# Fitting a nanobody to the helical face of an acyl carrier protein

An aspartate on the surface of this target, an acyl carrier protein from Bacillota, does double duty: it forms a salt bridge with an arginine of the starting nanobody and also lies against one of its phenylalanines. Beside it runs a helix that displays alanines and isoleucines, so charged and nonpolar surfaces sit close together.

Target sequence: MDLIFNKLKKILAEVIYADPEDITPETELAPDWGIDAISTAKLIIECENHFKITIHDEDVHTFKTLKNLADYIEEKKSVD

Starting nanobody: QVQLQESGGGLVQAGGSLRLSCAVSGSSIRILLMDWYRQAPGKQRELVASLFFGVNINYADSVKGRFTITRDNAKNTVYLQMNSLKPEDTAVYYCHALVTYNSDTPTIEEYWGQGTQVTVSS

Folding the sequences together gives this model.
């Protein structure tokens, strides 16, 4: 969890031009509109590339926080 | 290259309906986001409806209950069904998409349609 979360934090911070220290497991990923949706899409694609997994489109609705995404990645890596 | 092709605009009386279409063309693409925006004369462009990864749908408050966004995955086409149209809905409607290519080094690319005019007369 810590290794995956630390990587997610760095990816997200780079995508949204934020300080990594301001990002927590409770950071919300499901923005209502606009540029926040674009940033979440970038994060998801970067996660596929970094972790060498497939993130299914129909599962994206479960990624409400960064922790939710981290848990999904952990599950995918341990099964794949 | 990816192209967005909008259709379905026109002139309609208040209370009427229109259906806008946005077809996304291109080989080996994955659609991450499909949105509709509109811009009325003298106004800023505003987001109307959003379909994120085909599963998360959002609408502007001004159109909730009247507009419906849907997607035909087989055709990579998104629709905006507009019912109970009001003169205030008069605007140029733009399709907007985020796509990625199914390749070894996928990139995210942003595309805009040319716009289609919707005019609602009282």
């Amino acid at each position: 969890m810590d290794l995956i979360f630390n990587k997610l934090k760095k990816i997200l911070a780079e995508v949204i031009y934020a300080d990594p220290e301001d990002i927590t497991p409770e950071t919300e990923l499901a923005p209502d509109w606009g540029i926040d949706a674009i940033s979440t899409a970038k994060l998801i694609i970067e996660c596929e590339n970094h972790f060498k997994i497939t993130i299914h489109d129909e599962d994206v609705h479960t990624f409400k926080t960064l922790k939710n995404l981290a848990d999904y990645i952990e599950e995918k890596k341990s099964v794949d | 290259q990816v192209q967005l092709q909008e259709s379905g605009g026109g002139l309609v009386q208040a209370g009427g309906s229109l259906r806008l279409s946005c077809a996304v063309s291109g080989s080996s693409i994955r659609i991450l986001l499909m949105d509709w925006y509109r811009q009325a004369p003298g106004k800023q462009r505003e987001l109307v409806a959003s379909l994120f990864f085909g599963v998360n749908i959002n609408y502007a408050d001004s159109v909730k209950g009247r507009f419906t966004i849907t997607r035909d995955n087989a055709k990579n086409t998104v629709y905006l069904q507009m019912n109970s149209l009001k003169p205030e809905d008069t605007a140029v409607y733009y399709c907007h998409a985020l796509v990625t290519y199914n390749s070894d080094t996928p990139t995210i690319e942003e595309y805009w349609g040319q716009g289609t005019q919707v005019t609602v007369s009282s």

The structures here are computed, and every effect on binding is a judgment drawn from a predicted interface, with nothing measured. Residues are numbered sequentially along each chain, without an antibody numbering scheme.

At the start, the binder's CDR1 loop supplies R30, which pairs with target E48 and D57, and L32, which rests on target A41 and I45. CDR2 sets F52 and F53 against the patch around target A41, I44 and V60, while CDR3 reaches along the helix from target I38 to N49. All replacements are in the binder, and each candidate is built on the running best.

## Candidate 1

Judged against the starting design, V99→I + D104→R + T107→E + I108→S confers improved predicted binding. All lie in CDR3. I108 lay against target K42 and I45, which the smaller serine only grazes. E107 now brushes target I45, while positions 99 and 104 have no lasting contact before or after. In CDR1, binder L33 gains a contact with target A37. Less bulk at 108 may let the binder settle differently, though no replacement can be credited alone. All four are carried forward.

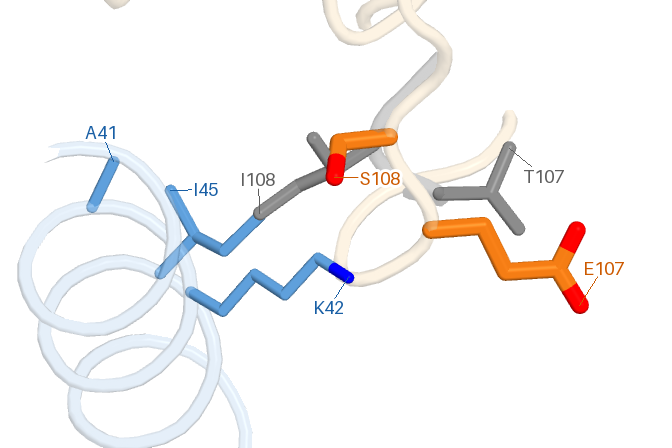
I108→S and T107→E near target A41, K42 and I45, with old side chains in gray, new ones in orange and target residues in blue. Here and below, any dashes link polar atoms that lie close in one sampled model; the text goes by what most predictions agree on, which may be fewer bonds.

## Candidate 2

With R30→H + N56→H + H96→V, the binder's predicted hold on the target is far looser. R30 made salt bridges to target E48 and D57 and a hydrogen bond to the backbone of target I55. N56 leaned on target H61, and H96 grazed target I38. The variant cannot be placed reliably, so its contacts are unknown. Histidine is shorter than arginine and mostly neutral, which makes lost charge pairing a plausible cause. The running best stands.

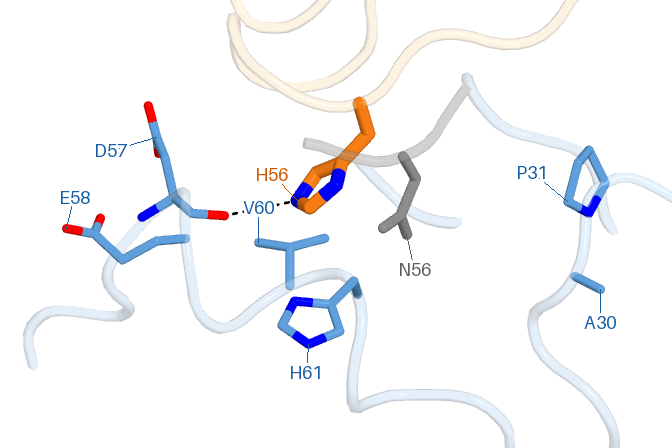
N56→H, with target D57, E58, V60 and H61.

## Candidate 3

The L32→I + L98→F + S108→R variant is predicted to bind much less strongly. These positions face the same helix: L32 met target A41 and I45, L98 met target I38, and S108 skimmed target K42 and I45. No dependable arrangement emerges afterward. Isoleucine branches closer to the backbone than leucine, phenylalanine adds bulk, and arginine brings positive charge near the target's lysine. Any of these could spoil the fit, and none is kept.

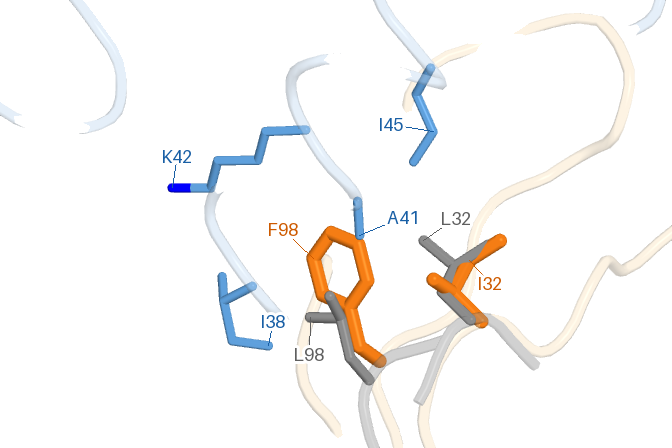
L98→F and L32→I beside target I38, A41, K42 and I45.

## Candidate 4

Variant R30→H + N58→D + E110→P is modelled as a severely compromised binder. Besides the salt bridges of R30, it puts at risk the contact of N58 with target W33 and that of E110 with target I38. Its position on the target is uncertain. Histidine at 30 recurs with different partners, adding to the suspicion that the acidic patch needs a long, positive side chain, although proline could also distort the end of CDR3. The candidate is dropped.

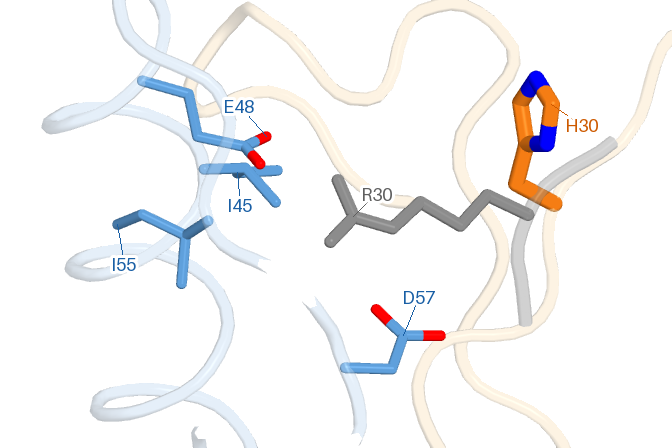
R30→H, laid onto the earlier design's pose, with target I45, E48, I55 and D57.

## Candidate 5

Within the binder, F53→L + P106→L + S108→F sharply decreases predicted affinity. The F53 ring spanned target A41, I44, D57 and V60, P106 lay along target I45, E46 and N49, and S108 lightly touched target K42 and I45. The new complex is too uncertain to read. Leucine keeps the nonpolar character at 53 but lacks a broad, flat face, while CDR3 loses a rigid proline and gains bulk. Either loop could be responsible, and the running best is unchanged.

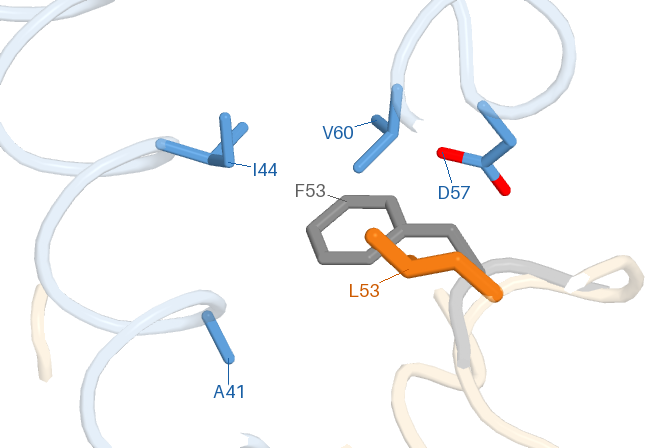
F53→L among target A41, I44, D57 and V60.

## Candidate 6

Judged against the running best, L33→V + F53→L + L98→Y confers greatly diminished predicted binding. L33 covered target A37 and L98 covered target I38, near the patch occupied by F53. No trustworthy binding mode is found for the variant. Smaller side chains at 33 and 53 may leave gaps, while tyrosine offers a larger, partly polar group to the target's isoleucine. Leucine at 53 has now appeared in two large setbacks, neither time alone. Nothing is retained.

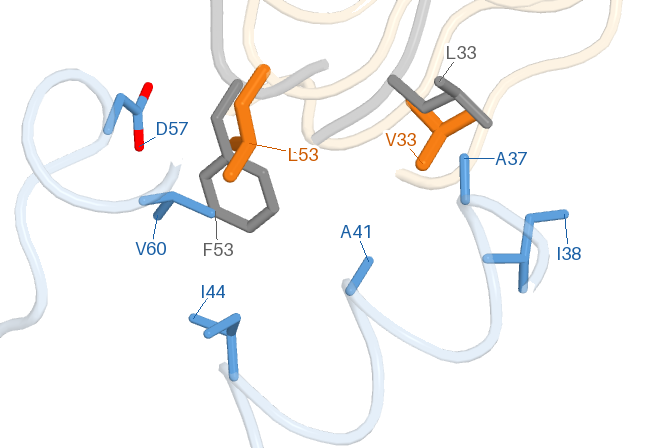
F53→L and L33→V, with target A37, I38, A41, I44 and V60.

## Candidate 7

The change is R30→Y + V55→W + E110→L, and the expected hold on the target is much looser. Beforehand, R30 paired with the target's acidic patch, V55 just reached target D57, E58 and H61, and E110 rested on target I38. The new contacts cannot be assigned. Tyrosine can donate a hydrogen bond but cannot supply arginine's charge, and tryptophan may be too large for the rim of the site. These replacements are discarded.

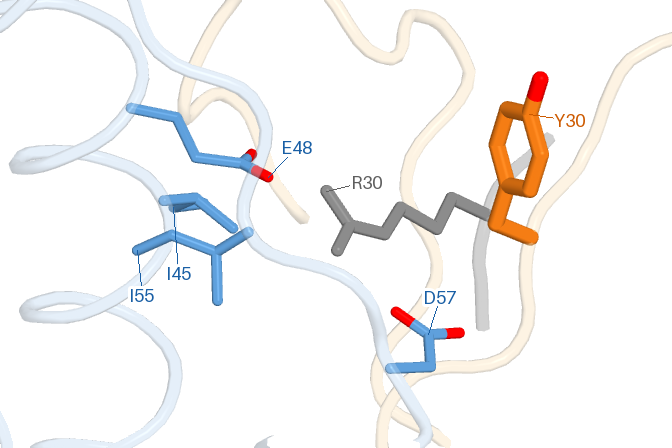
R30→Y, superimposed on the earlier design's pose, near target E48, I55 and D57.

## Candidate 8

The R30→T + N56→Q + N58→P variant is computed to bind less strongly. None of the new side chains keeps a regular contact, so the links from these positions to target E48, D57, I55, H61 and W33 disappear. Binder L47 also leaves target W33, and binder P106 leaves target I45.

In exchange, binder R104 forms a salt bridge with target E48 and a backbone hydrogen bond to target N49, and binder F52 gains a backbone hydrogen bond to target H61. Another arginine taking over E48 may explain why this loss is milder than the earlier ones involving R30. The running best still stands.

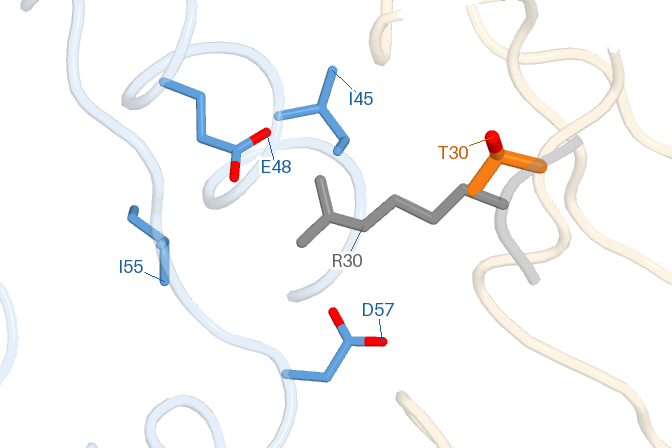
R30→T beside target I45, E48, I55 and D57.

## Candidate 9

Variant N56→V + T100→Q + Y101→V behaves as an improved binder in the prediction. In CDR3, T100 had no lasting contact, whereas Q100 lies against target I45, plausibly because its longer side chain can reach that nonpolar surface. Position 101 stays out of contact, and valine at 56 gives up the asparagine's contact with target H61. Glutamine is the most visible explanation, but it is not tested alone. All three replacements join the running best.

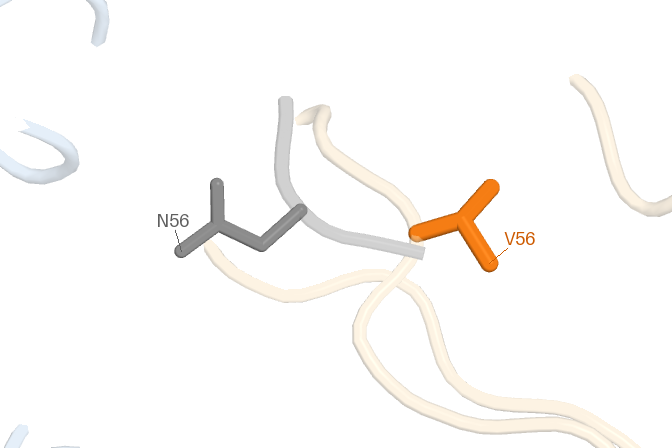
N56→V, with the old binder laid onto the new pose and no target residue close enough to draw.

## Candidate 10

Within the binder, L32→M + L33→F + F52→L greatly decreases computed affinity. M32 keeps leucine's contacts with target A41 and I45, and F33 touches target I38 as well as A37. At 52, leucine holds target T40 and A41 but loses the ring's reach to A37, I44 and V60. Binder R71 gains a salt bridge with target D57. The likely lesson is that added contacts elsewhere do not repay poorer filling of the central nonpolar patch. The candidate is set aside.

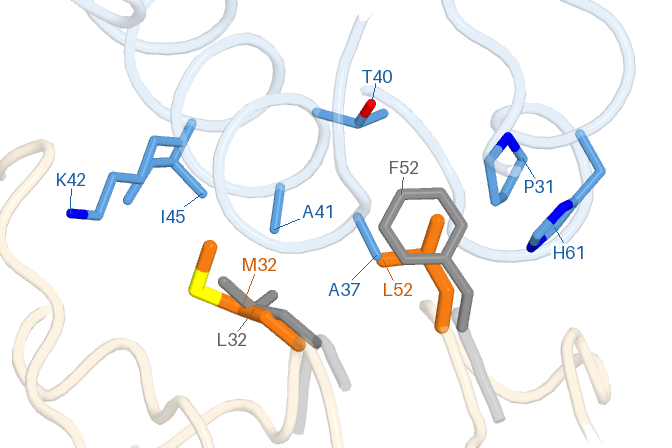
F52→L and L32→M, with target A37, T40, A41 and I45.

## Candidate 11

Compared with the running best, R30→Y + L33→T + F53→N confers far weaker predicted binding. It removes the charge that paired with target E48 and D57, and puts small polar groups where L33 met target A37 and F53 met target A41, I44 and V60. The variant finds no convincing placement. Threonine and asparagine are costly to bury without hydrogen-bond partners, so both charge pairing and packing probably suffer. None of this carries forward.

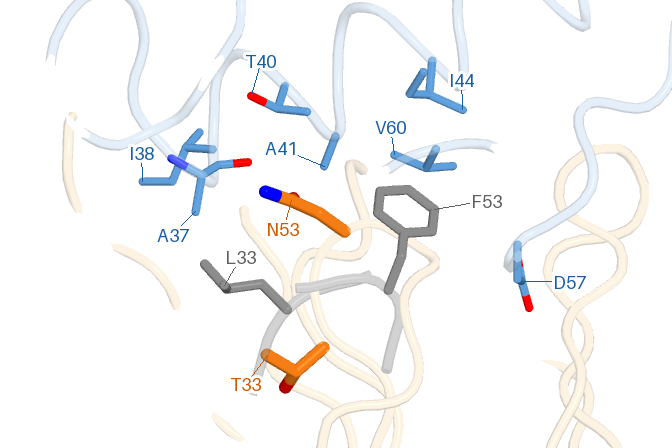
F53→N and L33→T near target A37, A41, I44, D57 and V60.

## Candidate 12

After S28→G + I29→F + I57→S, the modelled hold on the target is neither appreciably tighter nor looser. Binder positions 28 and 29 in CDR1 and 57 in CDR2 make no persistent contact with either their old or new side chains. That probably explains why sizeable changes in shape and polarity pass with so little effect, even within the binding loops. With no clear gain, the running best is retained.

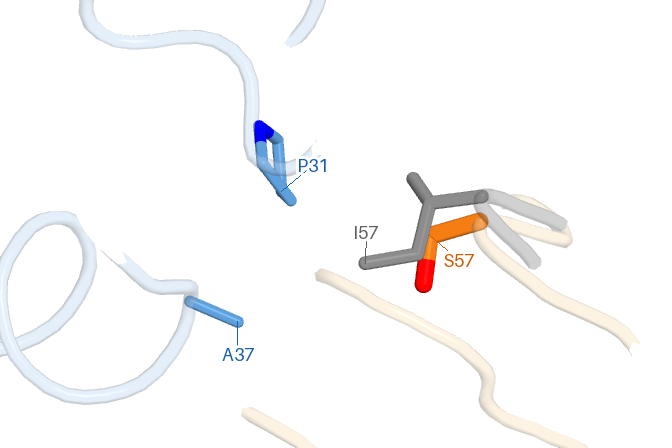
I57→S, with target P31 and A37.

## Candidate 13

The L33→D + F52→A + F53→Y + I57→V variant is expected to bind far less strongly. L33 and F52 both touched target A37, the two phenylalanines shared target A41, I44 and V60, and I57 had no regular contact. The variant's orientation is unresolved. Alanine removes the whole ring at 52, and aspartate brings a charge to a nonpolar spot. Either could be damaging enough to hide what tyrosine does at 53. The set is rejected.

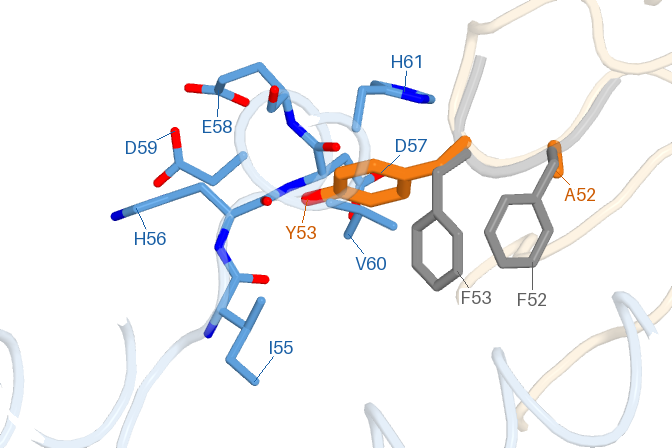
F53→Y and F52→A, laid onto the earlier design's pose, with target D57, E58, V60 and H61.

## Candidate 14

Variant L32→I + F53→Y + I57→A is predicted to be a badly compromised binder. I32 loses leucine's contact with target I45 and only grazes A41. Y53 keeps target I44, D57 and V60 but loses A41, while position 57 remains out of contact. Two seemingly conservative replacements thus both withdraw from target A41. Its small methyl group allows close approach, which may leave little tolerance for a shifted branch or an added hydroxyl. The running best stays.

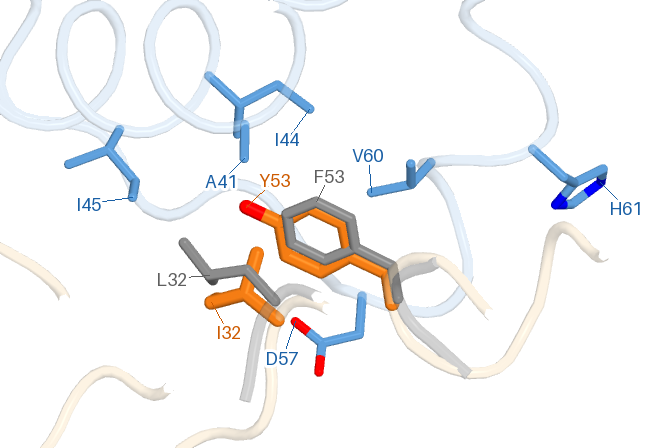
F53→Y and L32→I around target A41, I44, I45, D57 and V60.

## Candidate 15

In the binder, F52→W + F53→Q + P106→M steeply lowers predicted affinity. Both rings over target A41, I44 and V60 are altered, along with the proline against target I45, E46 and N49. No reliable structure shows what follows. Tryptophan may overfill the space at 52, glutamine is a polar substitute at 53, and methionine lacks proline's restraint on the loop. Their effects cannot be separated, and all are dropped.

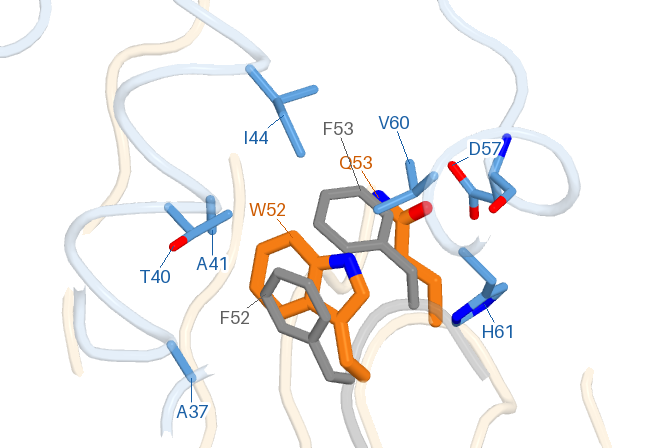
F52→W and F53→Q, overlaid on the earlier design's pose, with target A37, T40, A41, I44 and V60.

## Candidate 16

Judged against the running best, F52→Y + F53→I + S108→D confers much diminished computed binding. The phenylalanines filled the central patch, while S108 made only glancing contact with target K42 and I45. Aspartate might in principle pair with that lysine, but the modelled complex is too doubtful to say. A hydroxyl at 52 and the loss of the ring at 53 plausibly disturb the close nonpolar fit. The candidate is not adopted.

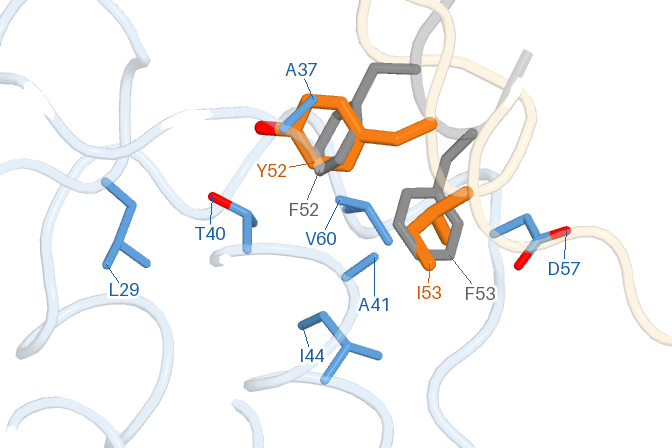
F52→Y and F53→I among target A37, T40, A41, I44 and V60.

## Candidate 17

With V56→G + I57→E + Q100→R + P106→G, the predicted grip on the target is far looser. V56 and I57 had no lasting contacts, but Q100 and P106 both lay on target I45, with the proline also meeting E46 and N49. Where the variant sits is unclear. Glycines may make CDR2 and CDR3 too flexible, and the new charges may be poorly placed. Keeping binder R30 and both phenylalanines is evidently not enough. The running best remains.

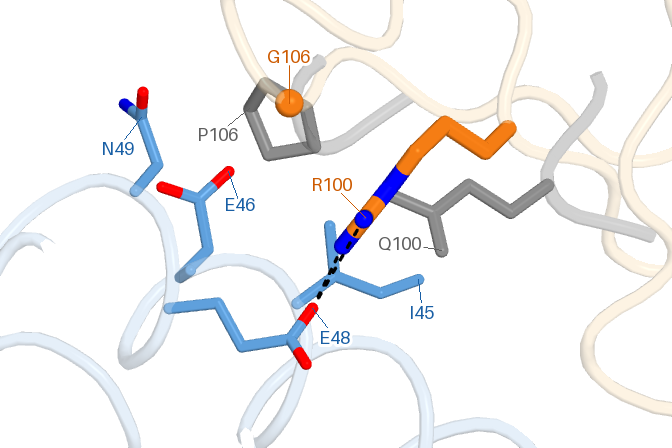
P106→G and Q100→R beside target I45, E46, E48 and N49.

## Candidate 18

The L32→V + L33→S + F52→T + L98→M variant is predicted to bind much more weakly. The original side chains together covered the target helix at A37, I38, T40, A41, I44 and I45, and no credible docking replaces that arrangement. Positions 32, 33 and 52 all shrink, and the latter two become polar, which probably strips away much of the matching nonpolar surface. The part played by methionine is unknown. None is kept.

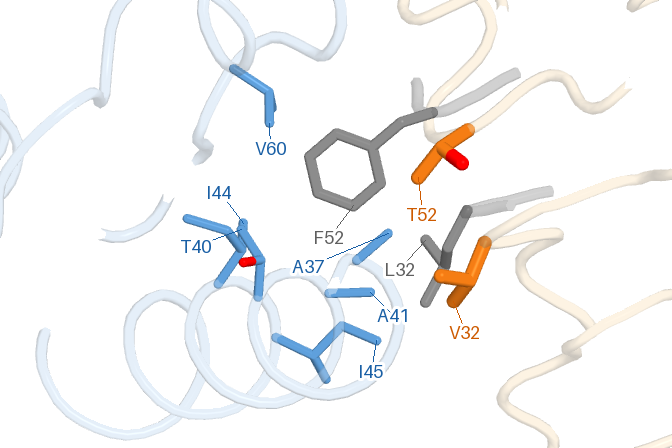
F52→T and L32→V, with target A37, T40, A41, I44, I45 and V60.

## Candidate 19

Variant M34→V + N58→T + S103→L is modelled as an improved binder. The replacements fall in CDR1, CDR2 and CDR3 respectively, and none has a steady target contact before or after, since binder N58 no longer rests on target W33 in the running best. Elsewhere, binder V55 gains packing against target E58. A small shift in loop shape is possible, but the contacts at the replaced positions do not explain the gain. All three are carried forward.

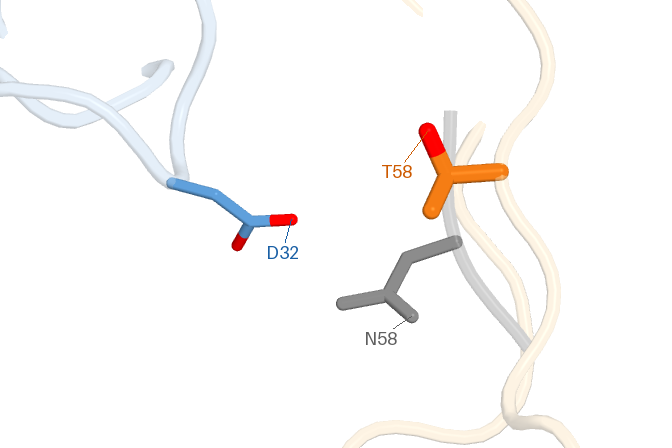
N58→T, with target D32.

## The resulting design

Candidate 19 is the overall best, combining its replacements with those of candidates 1 and 9. Its predicted binding is far better than that of the starting design, and its interface is modelled with moderate confidence. In this complex, binder V55 lies against target D57 and E58, and binder V56 now meets target H61.

Final sequence: QVQLQESGGGLVQAGGSLRLSCAVSGSSIRILLVDWYRQAPGKQRELVASLFFGVVITYADSVKGRFTITRDNAKNTVYLQMNSLKPEDTAVYYCHALIQVNLRTPESEEYWGQGTQVTVSS

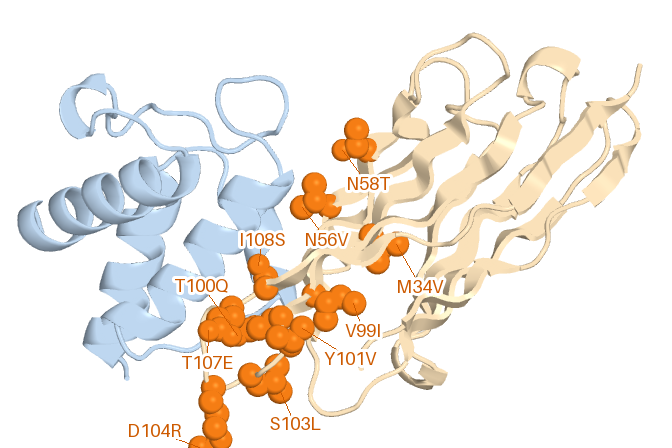
The whole final complex, with the target in pale blue, the binder in pale orange and side chains that differ from the start as orange spheres.

## What this target wants

The predictions favor a closely fitted nonpolar center with a positive charge at its edge. That means phenylalanines at binder 52 and 53 over target A41, I44 and V60, leucines at binder 32, 33 and 98 along the helix, and arginine at binder 30 to reach target E48 and D57. Every candidate that alters one of these fares worse, although always with other replacements present.

Around that center, the favored design has glutamine at binder 100 and proline at 106 against target I45, a small serine at 108, and glutamate at 110 against target I38. The predicted gains come from sets of replacements at the rim or outside the contact surface. The predictions argue against removing the charge at 30, resizing or adding polarity to the central side chains, and combining glycine replacements with new charges in the contacting loops.